The starting design was a nanobody against YukD, a ubiquitin-like protein from Bacillales.

Target: MYIEVTVDLSHYDAEEFDLRLSDFHSIKKMIDIAWQARSISERQREGHWVRVVNKQTAFPGYLTLAECGITTGDRLEIL

Starting nanobody: EVQLVESGGGLVQPGGSLRLSCTASGMSFRVIEVGWYRQAPGNQRELAATIFGGSSLTYADSVKGRFTISRDKNTVYLQMNSLKPEDTAVYYCHLEEISSPYTINSYWGQGTQVTVSS

Backbone model:
């Protein structure tokens, strides 16, 4: 299912952005996209965790967006 | 519109080799990923091998050391060595573009059958 999320990169001193993608992608894949989109040189942290800010939950990178119930309007803080 | 043309599938004995090819055309935006996924009957489509960002290679654990992904311009290859019956699947070429401001557009080939059987 195609969704739109806000990717919060404040922990990496990068500007946040809205991302439209299919929810079959893993969280790790979404983070890789963010690294490319913002040319981030810092290493990703172990486990590739995100926090769903508006739901106050966190998920590791190996799960898909769909498995986590992440959907349009969610704000994802890259930890 | 992006078009993906796959070739190289077929029937091969266990321990054999095949080389898959996928030629991409019609891209309008930056290509962020190319690669191969596979789907065996009754299973979900799974990653086999990808090239992300032009140079970052990812392989499924089940194919590491046996499969090699490579790219030459708009053609992506999958060299499959030491094939096992478990590698039997339809192999799909996959390409993703990133468009402005940030939309990931996914494209799939029609698939090519790989059958590993005595």
């Amino acid at each position: 299912m195609y969704i739109e999320v806000t990717v919060d990169l404040s922990h990496y001193d990068a500007e946040e952005f809205d991302l439209r993608l299919s929810d079959f992608h893993s969280i790790k894949k979404m983070i890789d996209i963010a690294w490319q989109a913002r040319s981030i040189s810092e290493r990703q942290r172990e486990g590739h965790w995100v926090r769903v800010v508006n739901k106050q939950t966190a998920f590791p990178g190996y799960l898909t967006l769909a498995e986590c119930g992440i959907t349009t309007g969610d704000r994802l803080e890259i930890l | 519109e992006v078009q993906l043309v796959e070739s190289g599938g077929g029937l091969v004995q266990p321990g054999g080799s095949l080389r898959l090819s996928c030629t991409a055309s019609g891209m309008s935006f930056r290509v962020i990923e190319v690669g191969w996924y596979r789907q065996a009957p009754g299973n979900q489509r799974e990653l086999a091998a990808t090239i992300f960002g032009g140079s970052s290679l990812t392989y499924a654990d089940s194919v590491k050391g046996r499969f090699t992904i490579s790219r030459d311009k708009n053609t992506v290859y999958l060299q499959m060595n030491s094939l096992k019956p478990e590698d039997t699947a339809v192999y799909y070429c996959h390409l993703e573009e990133i468009s402005s401001p940030y939309t990931i557009n996914s494209y799939w080939g029609q698939g090519t059958q790989v059958t590993v059987s005595s």

All structures, and all verdicts on whether binding rose, fell or held, were computed rather than measured. Numbering is sequential along each chain, not an antibody scheme.

The nanobody's CDR3 lay along a target strand, with Tyr102 and Ile104 hydrogen-bonding backbone to backbone with the target's Arg20. Ile32 (CDR1) and Phe52 (CDR2) rested on the target helix carrying Ile33 and Gln36. The binder's Glu33 (CDR1) and Glu96 (CDR3) formed salt bridges with Lys29 on that helix.

## Variant 1

Replacing Ile32 and Phe52 with Leu was predicted to weaken binding. No reliable pose emerged. The phenyl ring had covered the target's Lys29, Asp32, Ile33 and Gln36, which a smaller leucine may not span, but neither replacement was isolated here.

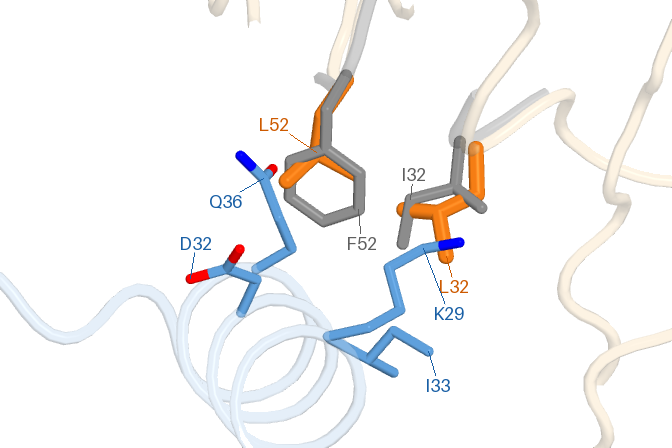
Ile32 to Leu and Phe52 to Leu near target Lys29, Asp32, Ile33 and Gln36, with old side chains gray, new ones orange and target residues blue. Dashes in these pictures mark polar contacts in a single prediction; the discussion ignores those that don't recur across predictions.

## Variant 2

Under Glu33 to Pro, the predicted interface became far weaker. The placement was uncertain, but proline cannot form the salt bridge to the target's Lys29 and may also distort the backbone.

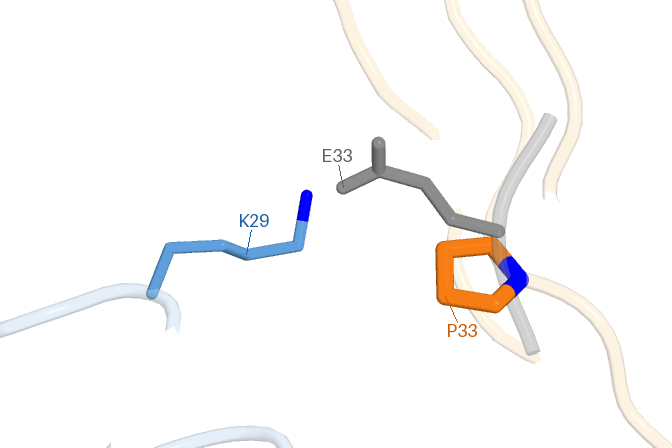
Glu33 to Pro near target Lys29, overlaid on the earlier pose.

## Variant 3

Ile104 to Val improved predicted binding and was carried forward. Valine kept the backbone hydrogen bonds to the target's Tyr2 and Arg20 and the packing on Leu21 and Ile33, giving up Leu19. The binder's Tyr102 gained a hydrogen bond to the target's Ala37 backbone, while Glu96 lost its salt bridge. The shorter side chain perhaps seated the loop more comfortably.

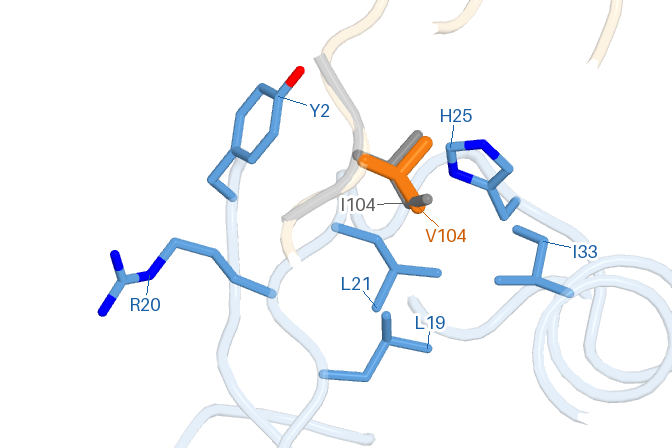
Ile104 to Val among target Leu19, Arg20, Leu21 and Ile33.

## Variant 4

Arg30 to Leu with Val104 to Ile gave a far looser predicted binder than the running best. Its pose was unresolved. Leucine could not supply the hydrogen bond from Arg30, in CDR1, to the target's Gln36, and isoleucine undid the previous gain, so either may have contributed.

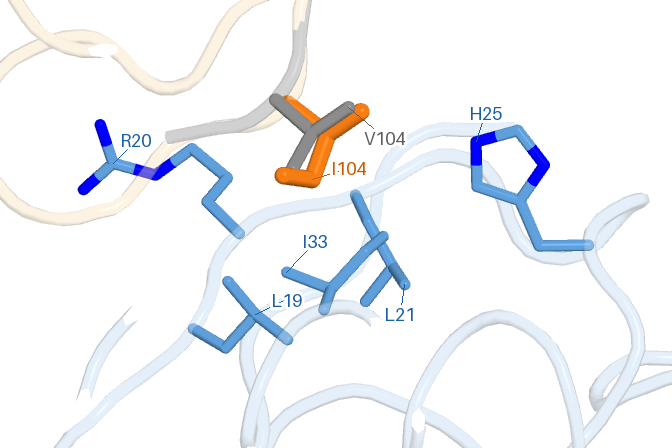
Val104 to Ile near target Leu19, Leu21 and Ile33.

## Variant 5

The Glu33 to Ala mutant looked like a large step backward in the model. It found no dependable pose. Glutamate had both lain against the target's Lys29 and paired with its charge. Since alanine is easy on the backbone, losing those interactions was the likely cause.

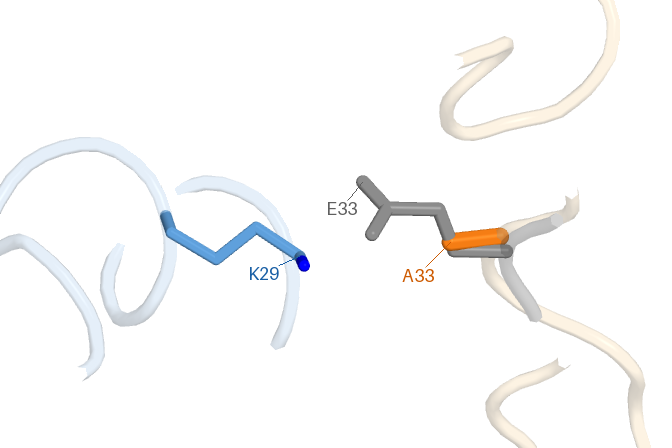
Glu33 to Ala beside target Lys29.

## Variant 6

The prediction for Phe52 to Tyr, Thr103 to Tyr and Val104 to Met was much weaker binding. The complex could not be placed with confidence. Each replacement enlarged an interface residue, including Thr103 against the target's Arg20, so crowding was plausible, though blame could not be assigned.

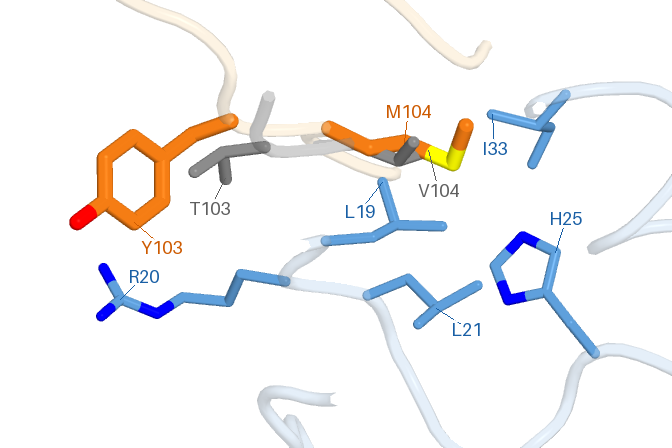
Thr103 to Tyr and Val104 to Met near target Arg20, Leu21 and Ile33, overlaid on the earlier pose.

## Variant 7

With Glu96 to Phe and Ser106 to Asp, the modelled interface was about as strong as before. Phenylalanine gave up a hydrogen bond to the target's His25 but packed against His25, Lys29 and Ile33. Aspartate added hydrogen bonds to the target's Tyr2 and His25, while the binder's Tyr102 lost its bond to Ala37. Gains and losses may have cancelled, and the running best stayed.

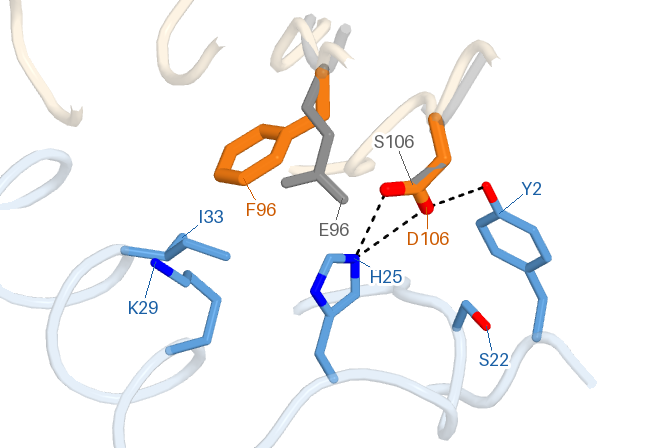
Glu96 to Phe and Ser106 to Asp near target Tyr2, His25, Lys29 and Ile33.

## Variant 8

Pro101 to Arg with Ser106 to Glu improved predicted binding, and both were kept. Arginine only grazed the target's Asp18, and glutamate traded a backbone hydrogen bond to Tyr2 for light contact with Ser22 and His25. Elsewhere in the binder, Glu96 regained its Lys29 salt bridge, Arg30 bonded to the Gln36 backbone and Tyr102 reached Leu19, although other contacts lapsed. The benefit may have been indirect.

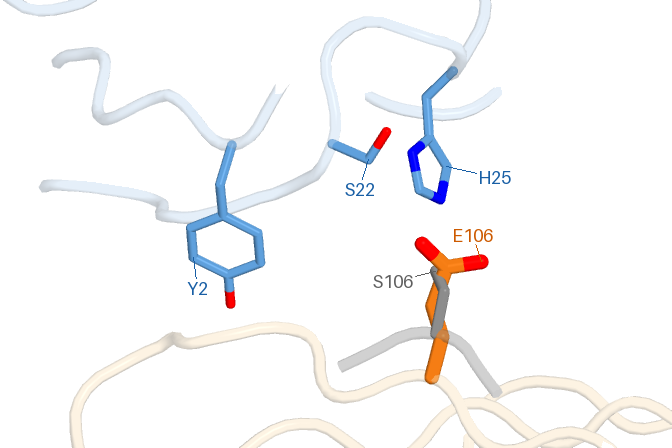
Ser106 to Glu near target Tyr2, Ser22 and His25.

## Variant 9

Ile32 to Val and Val104 to Thr yielded a looser predicted binder than the running best. Val32 lost the packing on the target's Ile33 and only brushed Gln36. Thr104 added hydrogen bonds to the target's Tyr2 and Arg20, but set a hydroxyl beside the nonpolar Leu21 and Ile33. Lost packing or partial burial of that hydroxyl may have outweighed the new bonds.

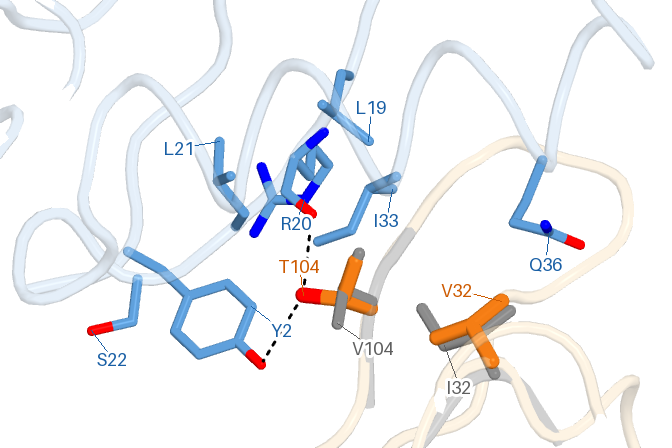
Ile32 to Val and Val104 to Thr near target Tyr2, Arg20, Leu21, Ile33 and Gln36.

## Variant 10

The mutant combining Ile32 to Leu, Ser99 to Asp and Asn105 to Phe looked like an improvement computationally, and became the running best. Leucine extended the packing from the target's Ile33 to Gln36. Position 99 still made no lasting contact, and position 105 still only skimmed the target's Tyr2. Leucine made the visible difference, but was not tested alone.

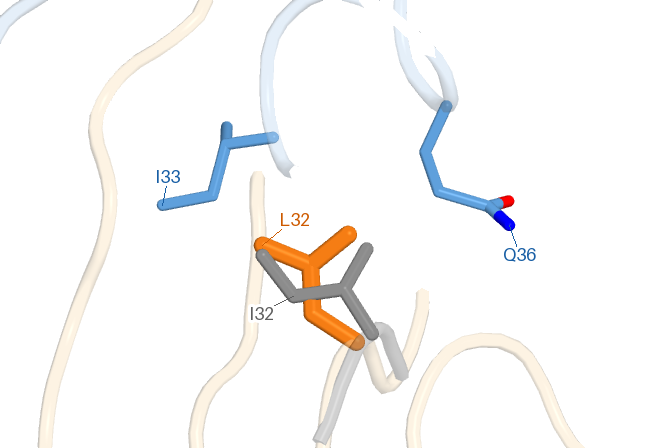
Ile32 to Leu against target Ile33 and Gln36.

## Variant 11

Glu33 to Arg, Arg101 to Pro and Tyr102 to Val were together expected to weaken binding greatly. No trustworthy pose resulted. Arg33 would present a like charge to the target's Lys29, and valine lacks the hydroxyl with which Tyr102 had bonded to the target's Arg38. Both plausibly hurt.

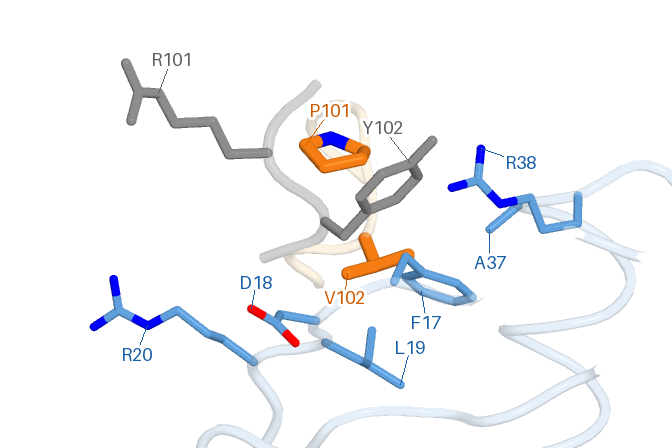
Arg101 to Pro and Tyr102 to Val near target Phe17, Asp18, Leu19 and Arg38, overlaid on the earlier pose.

## Variant 12

Under Leu32 to Ile, Tyr102 to Arg and Val104 to Met, the computed interface became much weaker. The pose was again uncertain. Arginine would bring positive charge toward the target's Arg38, and methionine might overfill the site at Leu21 and Ile33, but their shares were unknown.

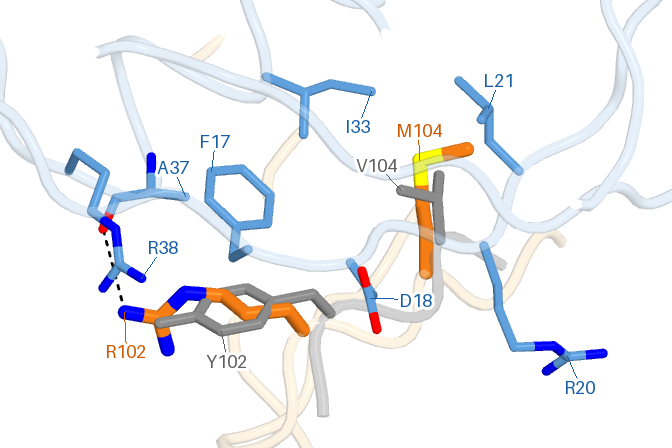
Tyr102 to Arg and Val104 to Met near target Phe17, Leu21, Ile33 and Arg38.

## Variant 13

Tyr102 to Val alone weakened predicted binding. Valine preserved the backbone pairing with the target's Arg20 and the packing on Phe17 and Leu19, but reached neither Ala37 nor Arg38. The binder's Glu106 also slipped off His25. Nonpolar contact alone seemed insufficient at position 102.

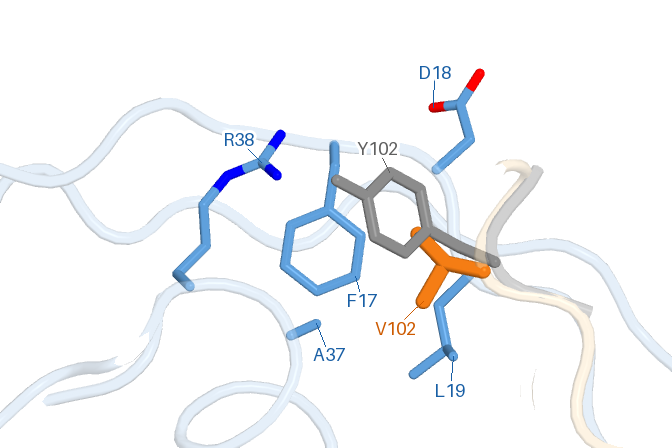
Tyr102 to Val near target Phe17, Leu19, Ala37 and Arg38.

## Variant 14

Arg30 to Tyr produced a binder predicted to be about as tight as the running best, and was not kept. Arginine had by then only glanced off the target's Gln36 and Ala37. Tyrosine packed on Gln36 and hydrogen-bonded to it, but such peripheral contact apparently added little.

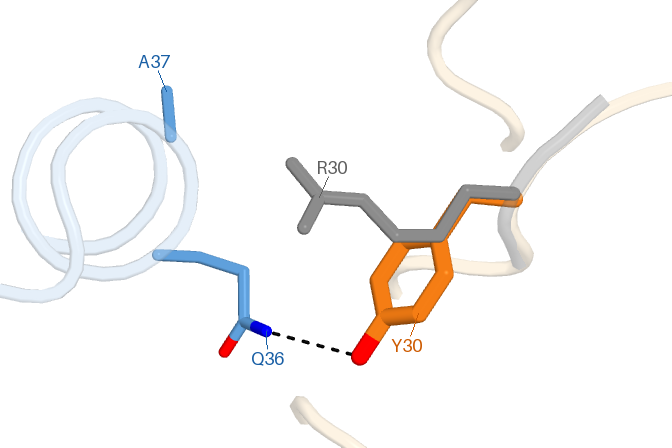
Arg30 to Tyr near target Gln36 and Ala37.

## Variant 15

The Glu33 to Tyr mutant looked like a step backward in predicted binding. Tyrosine lay against the target's Lys29 and hydrogen-bonded to Asp32, but the salt bridge was gone, and the binder's Phe52 lost contact with Lys29 and Ile33. The new interactions seemed only a partial substitute for the charge pair.

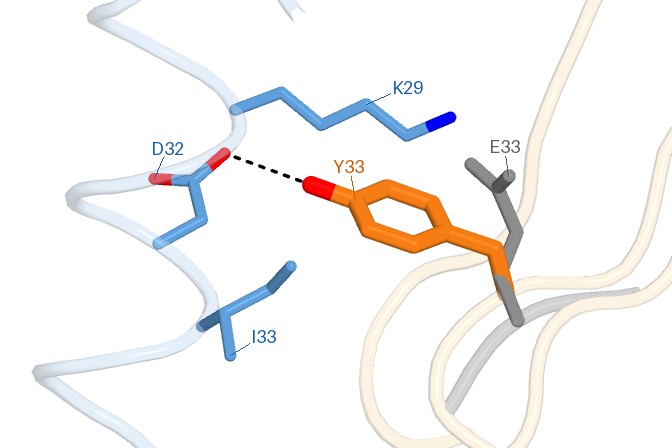
Glu33 to Tyr near target Lys29, Asp32 and Ile33.

## Variant 16

The forecast for Glu33 to Arg, Tyr102 to Asn and Thr103 to Trp was far weaker binding. No pose was convincing. Reversing the charge opposite the target's Lys29 was a likely cause, though losing the tyrosine ring or adding bulk against Arg20 could also have mattered.

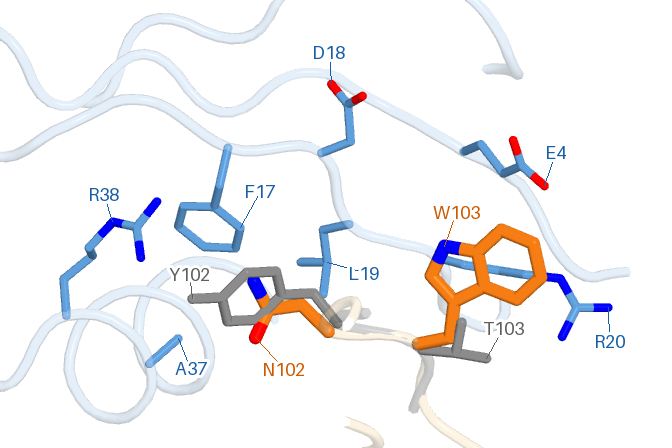
Tyr102 to Asn and Thr103 to Trp near target Phe17, Leu19, Arg20 and Arg38.

## Variant 17

Under Tyr102 to Asp, the predicted interface was neither clearly stronger nor weaker, so tyrosine stayed. Aspartate lost the target's Ala37 but kept Phe17, Leu19 and the backbone pairing, and formed a salt bridge with Arg38. The binder's Arg101 and Thr103 gained hydrogen bonds to Arg20. Set beside valine, this suggested that engaging Arg38 mattered more than having a ring.

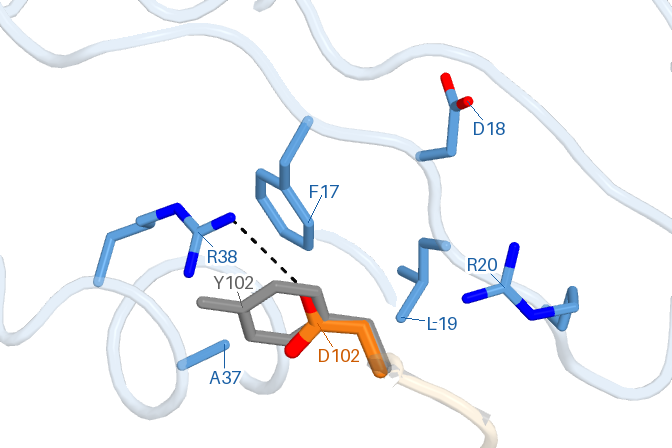
Tyr102 to Asp near target Phe17, Leu19, Arg20 and Arg38.

## Variant 18

Arg30 to Ser had little effect on predicted binding and was not adopted. Serine gave up the faint contacts with the target's Gln36 and Ala37, supporting the view that position 30 contributed little in this design.

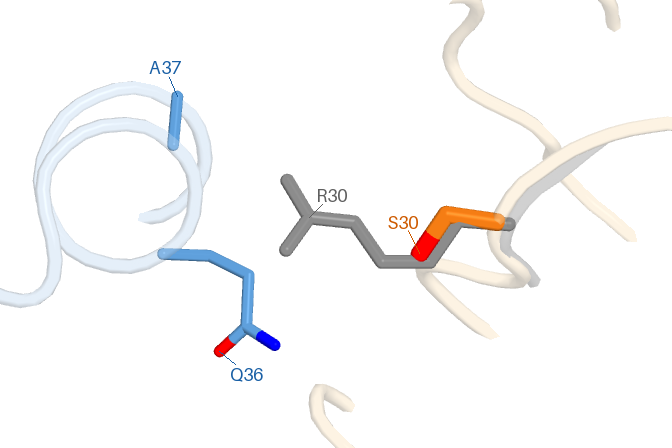
Arg30 to Ser near target Gln36 and Ala37.

## The best design and what the target favors

The best design overall was variant 10, predicted to bind far better than the start, with a confidently modelled interface. It carried Ile32 to Leu, Ser99 to Asp, Pro101 to Arg, Ile104 to Val, Asn105 to Phe and Ser106 to Glu.

Final nanobody: EVQLVESGGGLVQPGGSLRLSCTASGMSFRVLEVGWYRQAPGNQRELAATIFGGSSLTYADSVKGRFTISRDKNTVYLQMNSLKPEDTAVYYCHLEEIDSRYTVFEYWGQGTQVTVSS

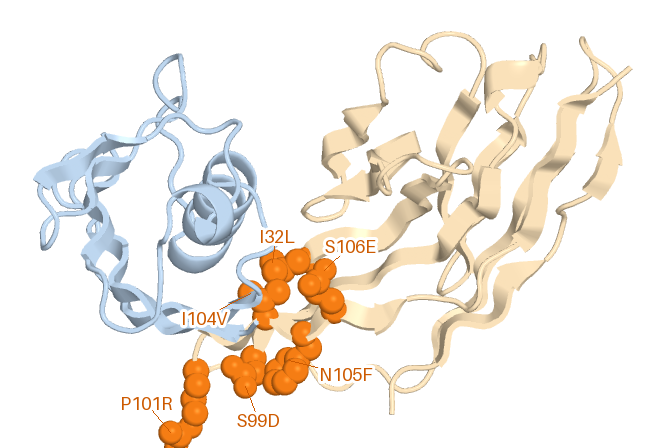
The final complex, with the target pale blue, the binder pale orange and side chains that differ from the start as orange spheres.

Along the target's strand, the predictions favored backbone pairing of binder positions 102 and 104 with Arg20. Position 104 did best with a compact nonpolar valine against Leu21 and Ile33, the only gain traced to a single replacement. Position 102 was best served by a side chain that engaged the target's Arg38, either tyrosine or aspartate.

On the helix, the predictions favored glutamate at binder position 33 opposite Lys29, with Leu32 and Phe52 covering the target's Ile33 and Gln36, although those hydrophobic residues were varied only in combinations. Glu96 also paired with Lys29, but was replaceable alongside Ser106 to Asp, and position 30 accepted tyrosine or serine.

The predictions argued most clearly against removing the acid at 33 or placing valine at 102. Positive charge facing Lys29 or Arg38, larger residues at 103 or 104, and threonine at 104 were also disfavored, though only in combined replacements.